# Mutating a minibinder against an AraC effector-binding domain protein

The target is an AraC effector-binding domain-containing protein from Bacillales.

Target sequence: MTGTIVRLPEKHFIGMSFSGSFQTLIAGMPGHWGDFLKRQDEIAQVIEPTVRYDISDENRSFQMHTEYVAVEVENFAHIPQKMVGFTIPARTYAKFTHVGPMTQVQNTYTQLFQWLHAQGLQMDESALRLERYDERYIPSMHAADRVENTYEIFIPLLDK

Starting minibinder sequence: DDEEIEKELNKYSMVSLIFLNKRLQSFVYSVLFLGPESGYSDEEIEGLQRELEIVQRIIARRQ

Computed backbone of the complex, before any changes:
Amino acid sequence: MTGTIVRLPEKHFIGMSFSGSFQTLIAGMPGHWGDFLKRQDEIAQVIEPTVRYDISDENRSFQMHTEYVAVEVENFAHIPQKMVGFTIPARTYAKFTHVGPMTQVQNTYTQLFQWLHAQGLQMDESALRLERYDERYIPSMHAADRVENTYEIFIPLLDK
Amino acid sequence: DDEEIEKELNKYSMVSLIFLNKRLQSFVYSVLFLGPESGYSDEEIEGLQRELEIVQRIIARRQ
């Protein structure tokens, strides 16, 4: 697997945040996407209507974690109740594509980190990891075992 | 102990285990990249690697 180094522009998001201890967060994971999908149509000014992001902190501490399920928007003119708006600054990522059953995502991440190591690239643990989903795989709606499941992983990189 | 870790992890759904795996792989990579600067002992790193290995094994079995 070969990664691509990309620079993403500043992006604005509206979505739902899920925060807590790591144990609380992972116990709630099965419901997070479903909860967001039920309310996604409340969000106006979506840049790409079929694209959704799972956004995770890379914090090394296990005390408090936040996950977002969100869509990219043009502005924050209207934020639905119990949703949040936030901005991710422009920065550089290593981009990788997963193709296959979701049980094989661990293999994709192994190859991804082998590639980063070969490039001498360091992940920025203070930044957010992005996972970009489109109609090729929608969590909670599509079967996880489909061989055609496809989504993109963006690993934030330190410096430049 | 590995058996106790596996019992606890088997309580989680596949979605939760996949999420946990992504986090552990990212964390282990960062710790190994930093080496001594990570602030983690060899024993702590080995513990993280064991937990990661167990998570991956459970995911593979449920496939």

Every structure and every effect on binding described here comes from a prediction model, with nothing measured in a laboratory.

Round 1. In the Ser38 to Gln variant, predicted recognition of the target is poorer than in the starting design, which remains the parent sequence. Ser38, in a binder loop, only grazes the target's Arg60, and the longer glutamine finds no steady partner. Elsewhere, the binder's second helix loses some packing against target Ile26, Phe113 and Met123, which may account for the drop.

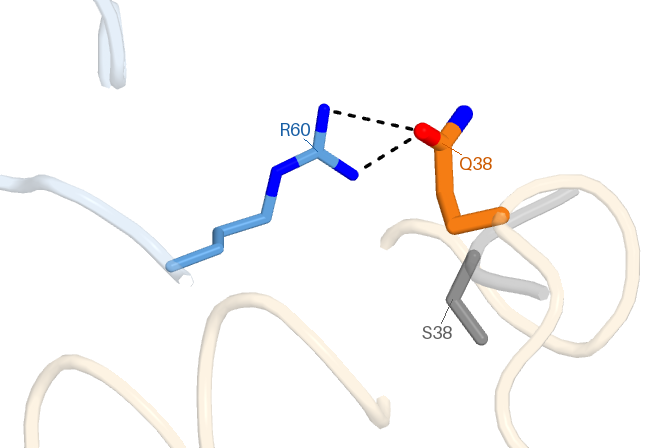
Ser38 to Gln near target Arg60, with the old side chain in gray, the new one in orange and the target in blue. Dashes in these pictures mark polar contacts in a single prediction; some don't hold up in repeat predictions, and the text doesn't count them.

Round 2. According to the prediction, the Tyr12 to Gly variant binds the target far worse than the parent sequence. This loop tyrosine rests against the target's Ile26 and Ala27, and with glycine the model cannot place the binder reliably. Removing the ring probably costs both hydrophobic contact and loop rigidity.

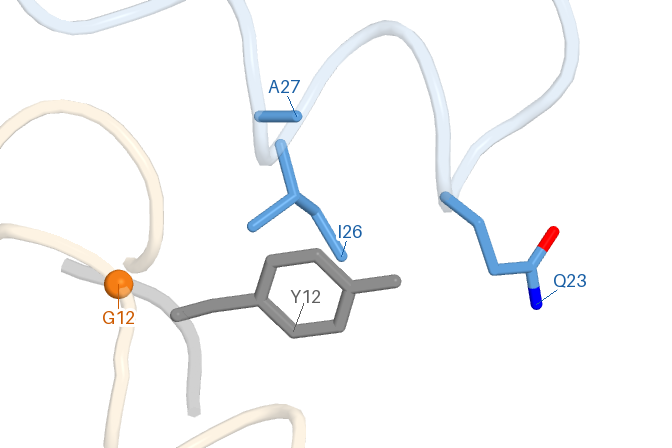
Tyr12 to Gly, with target Gln23, Ile26 and Ala27.

Round 3. Phe19 to Ile: a far worse predicted binder. From the second helix, Phe19 reaches a greasy patch formed by target Leu25, Ile26 and Met29. The variant has no dependable docking arrangement. Isoleucine is also hydrophobic, but it is shorter and branches near the backbone, so reach and shape seem to matter here.

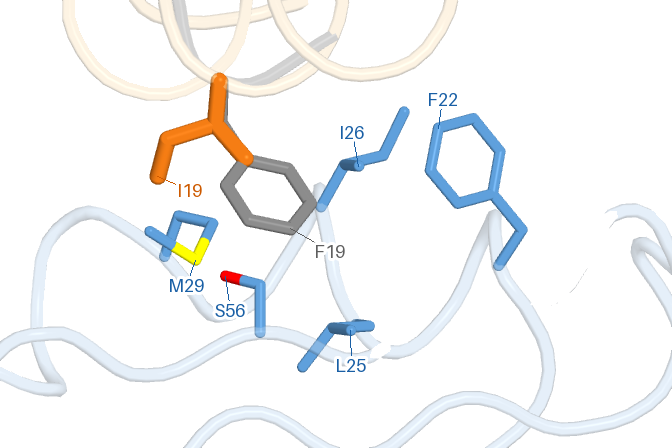
Phe19 to Ile, laid onto the parent's pose, with target Phe22, Leu25, Ile26 and Met29.

Round 4. With Ile18 to Phe, predicted binding goes down sharply. Ile18, on the second helix, lies against the target's Met102. An aromatic ring may be too bulky for that spot, although the variant yields no trustworthy complex in which to check the idea.

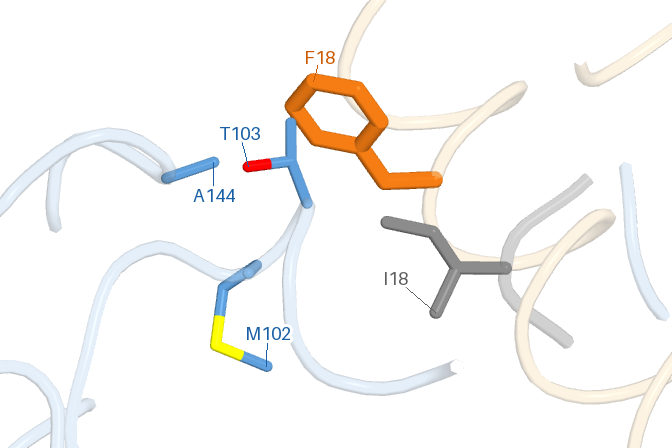
Ile18 to Phe, with target Met102, Thr103 and Ala144.

Round 5. The modelled grip of the Pro36 to Ser variant on the target tightens, and it becomes the parent sequence. Neither residue makes steady contact with the target from this loop position, so contacts do not explain the gain. Perhaps the loop settles more comfortably without the backbone constraint of proline's ring.

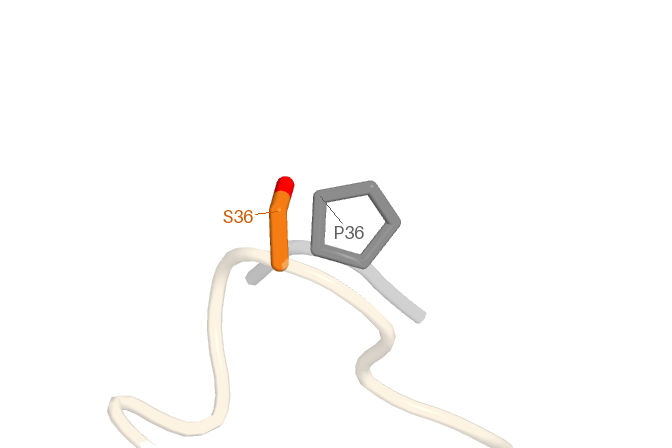
Pro36 to Ser, with no target residue near enough to draw.

Round 6. So here's the deal with Ser38 to Gln, now alongside Ser36: it is predicted to bind worse than the parent sequence. Where serine has no steady partner, glutamine forms a hydrogen bond to the target's Glu125. Other contacts appear too, but binder Val15, Ile18 and Gln25 lose their packing against target Met29, Val105 and Phe113, respectively. Those losses may outweigh the new bond.

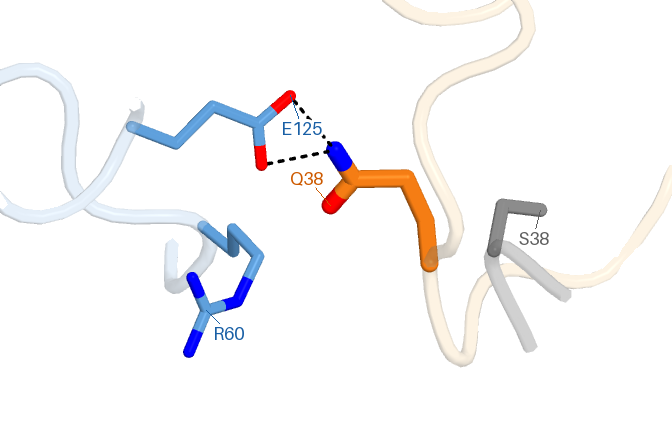
Ser38 to Gln, with target Arg60 and Glu125.

Round 7. In the Gln56 to Asp variant, computed recognition of the target is much poorer. Gln56, on the third helix, lies against target Gln106 and hydrogen bonds to it through the binder's backbone. The shorter, charged aspartate hardly reaches that residue. Binder Ile59 also leaves target Thr103, and binder Ser26 loses its bond to target Arg129, suggesting that the disturbance spreads.

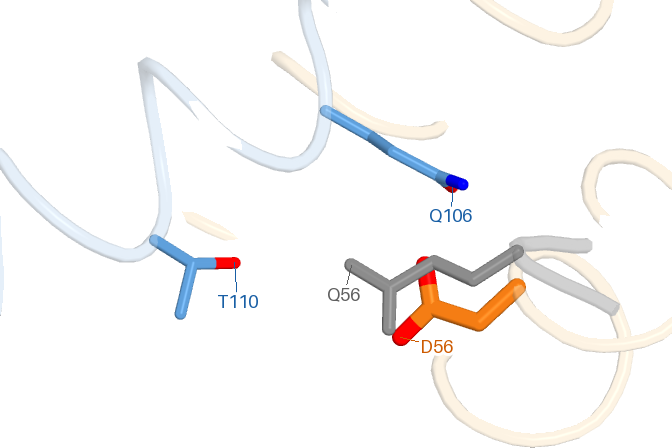
Gln56 to Asp, with target Gln106 and Thr110.

Round 8. The prediction has the Leu20 to Phe variant binding far worse than the parent sequence. Both side chains meet target Phe22 and Ile26 from the second helix. Elsewhere, binder Val15 trades target Met29 for Pro30, and some packing against target Val105 and Met123 disappears. The larger ring may keep its own partners while nudging the helix out of place.

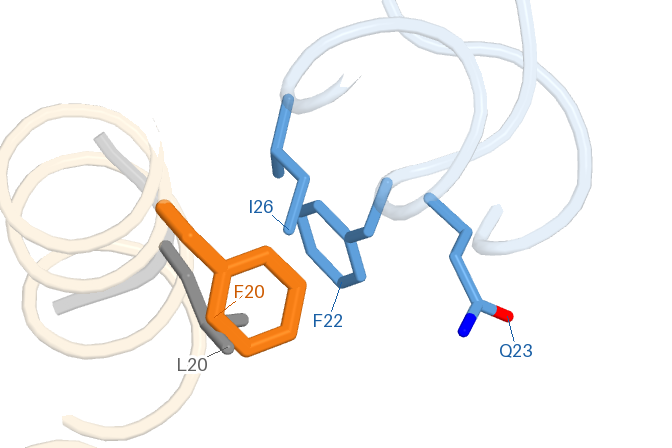
Leu20 to Phe, with target Phe22, Gln23 and Ile26.

Round 9. Gln56 to His: a far worse binder in the model. Histidine still leans on target Gln106, but the backbone hydrogen bond is gone, as is the bond from binder Ser26 to target Arg129. A new salt bridge between binder Arg23 and target Glu67 apparently cannot compensate.

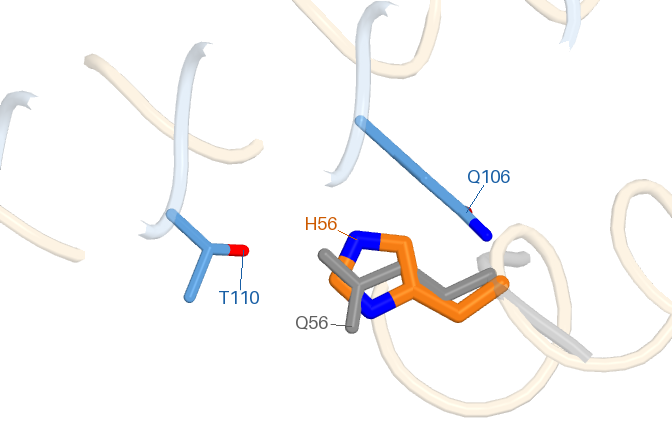
Gln56 to His, with target Gln106 and Thr110.

Round 10. What happens to predicted binding with Phe19 to Tyr is that it goes down. Tyrosine keeps contact with target Ile26 and Met29 and adds a hydrogen bond to target Asp54, but gives up Leu25 and Glu67 on the target. Burying a hydroxyl may cost more than the bond repays. The drop is smaller than with isoleucine, consistent with a preference for an aromatic ring.

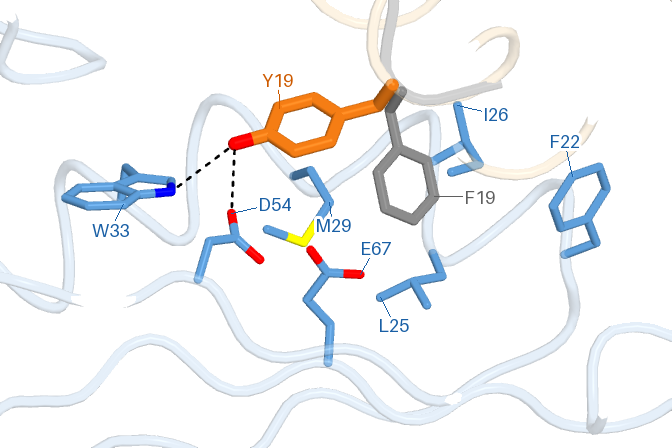
Phe19 to Tyr, with target Leu25, Ile26, Met29, Asp54 and Glu67.

Round 11. The computed grip of the Ile59 to Leu variant loosens greatly. Ile59, on the third helix, sits against target Thr103 and Gln106, whereas the leucine variant finds no convincing placement. The side chains are the same size, which points to their branching as the important difference.

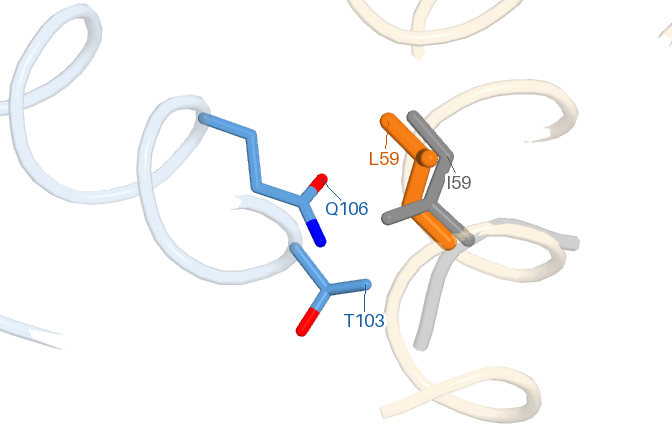
Ile59 to Leu, with target Thr103 and Gln106.

Round 12. Here's the deal with the Gln56 to Arg variant: it is expected to bind far worse. Arginine touches and hydrogen bonds to target Gln106, though the bond from the binder's backbone is lost. Farther off, binder Tyr12 leaves target Ile26, and binder Ser16 moves its hydrogen bond from the backbone of target Ile26 to that of Ala27. Aspartate, histidine and arginine all lose position 56's backbone bond, so glutamine may best support that geometry.

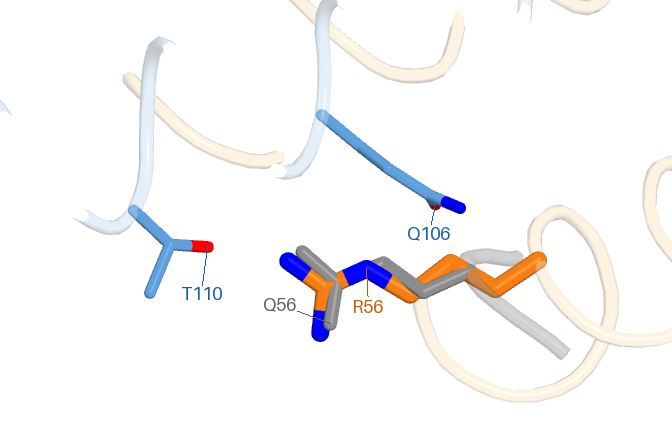
Gln56 to Arg, with target Gln106 and Thr110.

Round 13. In the Ile59 to Val variant, predicted recognition is far poorer. Valine keeps the contacts with target Thr103 and Gln106, while binder Ser26 parts from target Met123, which hardly explains so large a drop. Taken with the leucine result, it suggests that this spot needs both isoleucine's length and its branching.

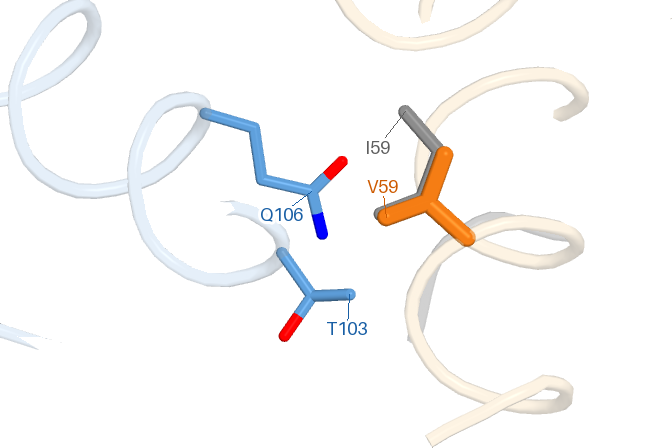
Ile59 to Val, with target Thr103 and Gln106.

Round 14. According to the prediction, the Tyr29 to Asp variant binds better than the parent sequence, and it is carried forward. On the second helix, tyrosine covers target Phe113, Leu116 and His117 and bonds to the backbone of target Leu121. Aspartate keeps the Phe113 contact and hydrogen bonds to both the side chain and backbone of target Thr110. The whole binder shifts, bringing its Tyr12 to target Gln23 and its Val15 to target Pro30, so the gain may owe as much to the new seating as to the new bonds.

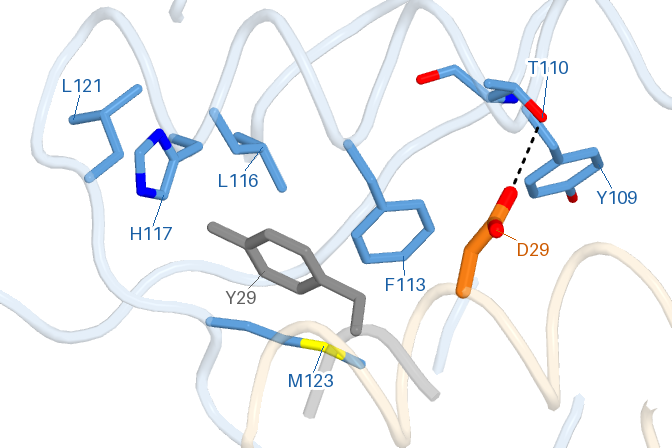
Tyr29 to Asp, with target Thr110, Phe113, Leu116, His117 and Leu121.

Round 15. Ser38 to Gln, now alongside Ser36 and Asp29: a better predicted binder, and the new parent sequence. Serine only brushes target Arg60, while glutamine lies against target Asn59 and bonds to its backbone. Binder Phe33 also trades target Leu116 for Gln114 and His117. This mutation hurts in rounds 1 and 6, so the shifted pose is probably what brings a useful partner within reach.

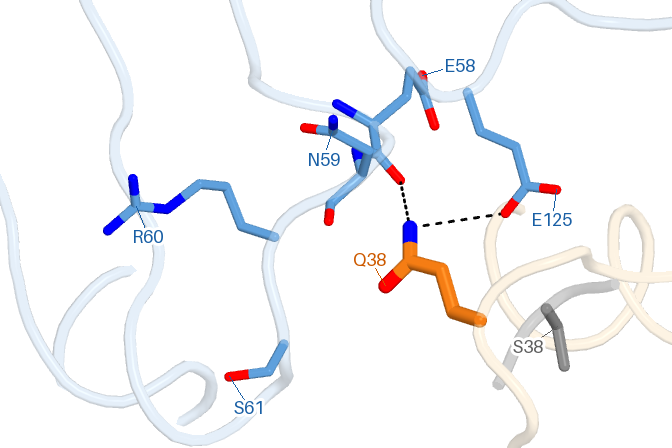
Ser38 to Gln, with target Asn59, Arg60 and Glu125.

Round 16. With Phe27 to Lys, predicted binding stays about where it is, and the parent sequence is kept. In the current pose, Phe27 on the second helix has no steady target contact. Lysine reaches target Phe22, plausibly with its hydrocarbon stem, but brings no evident benefit.

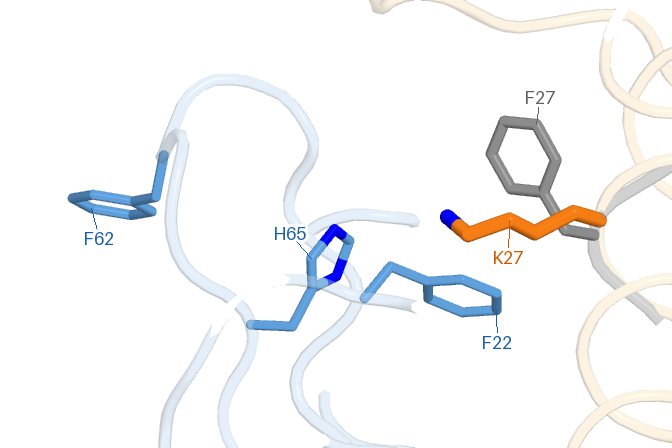
Phe27 to Lys, with target Phe22, Phe62 and His65.

Round 17. The modelled grip of the Leu24 to Phe variant loosens dramatically. Leu24, on the second helix, nestles against target Phe22, while phenylalanine makes no lasting contact. The binder shifts, breaking the bonds from its Tyr12 to target Gln23 and from its Asp29 to the backbone of target Thr110. As at position 20, a ring seems a poor fit for leucine's space.

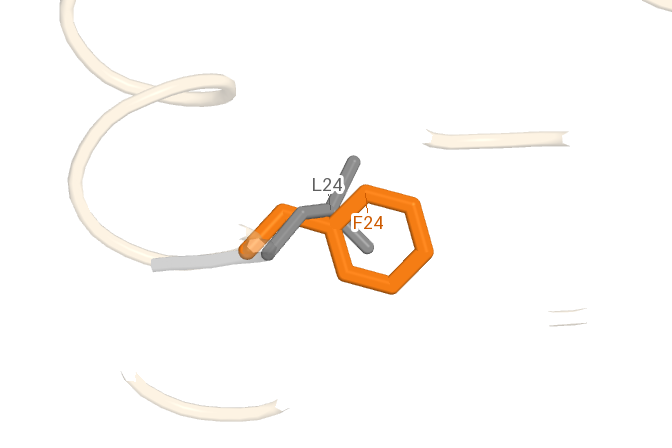
Leu24 to Phe, with the old binder laid onto the new pose and no target residue near enough to draw.

Round 18. So here's the deal with the Glu51 to Leu variant: it is predicted to bind about the same, and it is not kept. Either side chain only skims target Gln23 from the third helix, which may be why replacing a charge with a hydrocarbon matters so little. Binder Gln25 loses its bond to target Thr110 at no clear cost.

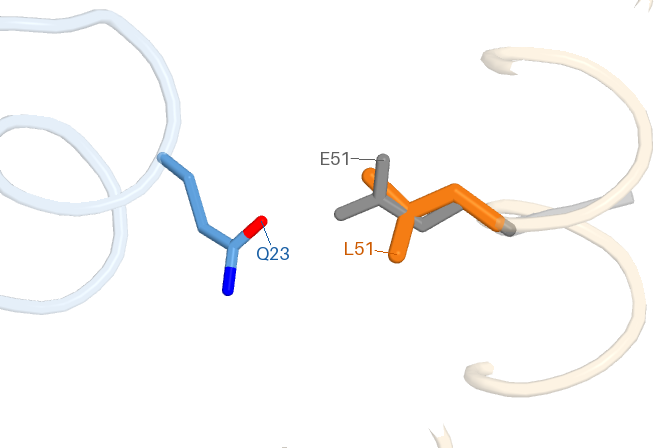
Glu51 to Leu, with target Gln23.

Round 19. In the Arg23 to His variant, predicted recognition is essentially unchanged, and the parent sequence stays. Both residues contact target Phe22 and Ile26 from the second helix. Arginine also forms a salt bridge with target Glu67, but sits near the positive charge of target Arg129. Histidine gives up both the attraction and the repulsion, which may roughly cancel.

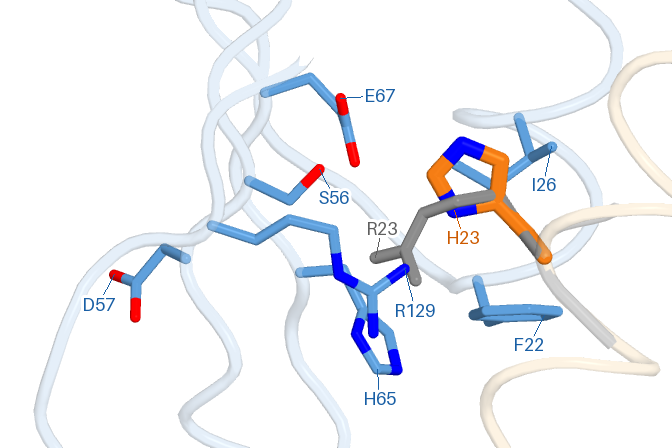
Arg23 to His, with target Phe22, Ile26, Glu67 and Arg129.

The best design overall comes from round 15. It carries Tyr29 to Asp, Pro36 to Ser and Ser38 to Gln, and is predicted to bind far better than the starting design.

Final sequence: DDEEIEKELNKYSMVSLIFLNKRLQSFVDSVLFLGSEQGYSDEEIEGLQRELEIVQRIIARRQ

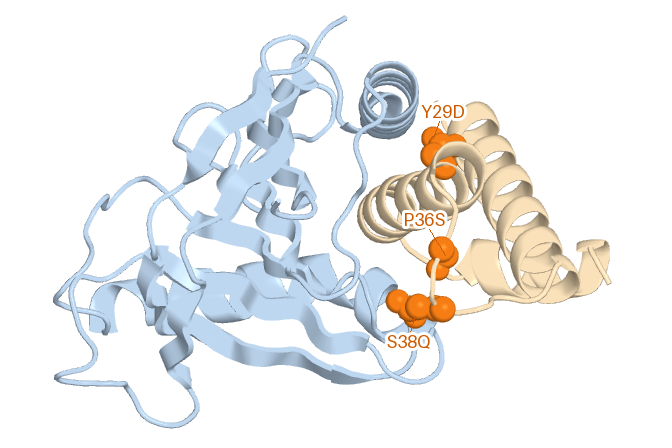
The final complex, with the target in pale blue, the binder in pale orange and the side chains that differ from the start as orange spheres.

What does this target want from a binder? The predictions favor closely fitted hydrophobic side chains along the second helix. In the final pose, binder Ile18 meets target Met102 and Thr103, binder Phe19 meets target Met29, Pro30, Trp33 and Pro139, and binder Leu20 and Leu24 cover the patch around target Phe22 and Ile26. The binder's Tyr12, Gln56 and Ile59 also beat every replacement tried, although those comparisons precede the pose shift, and Gln56 is not among the final contacts.

Around this core, the predictions favor well-placed polar groups: a short aspartate at binder position 29 for target Thr110, serine over proline at 36 and, once Asp29 is present, glutamine at 38 for target Asn59. Binder Lys22 and Ser26 pair with target Glu131 and Arg129, though no mutation tests their worth. Binder positions 23, 27 and 51 each tolerate the substitution tried.

The predictions argue against phenylalanine at binder positions 18, 20 and 24, against stripping the side chain from Tyr12, and against even conservative swaps at Phe19 and Ile59. They also caution against judging a mutation by an added hydrogen bond, since its modelled value seems to depend on the pose and on how much packing survives.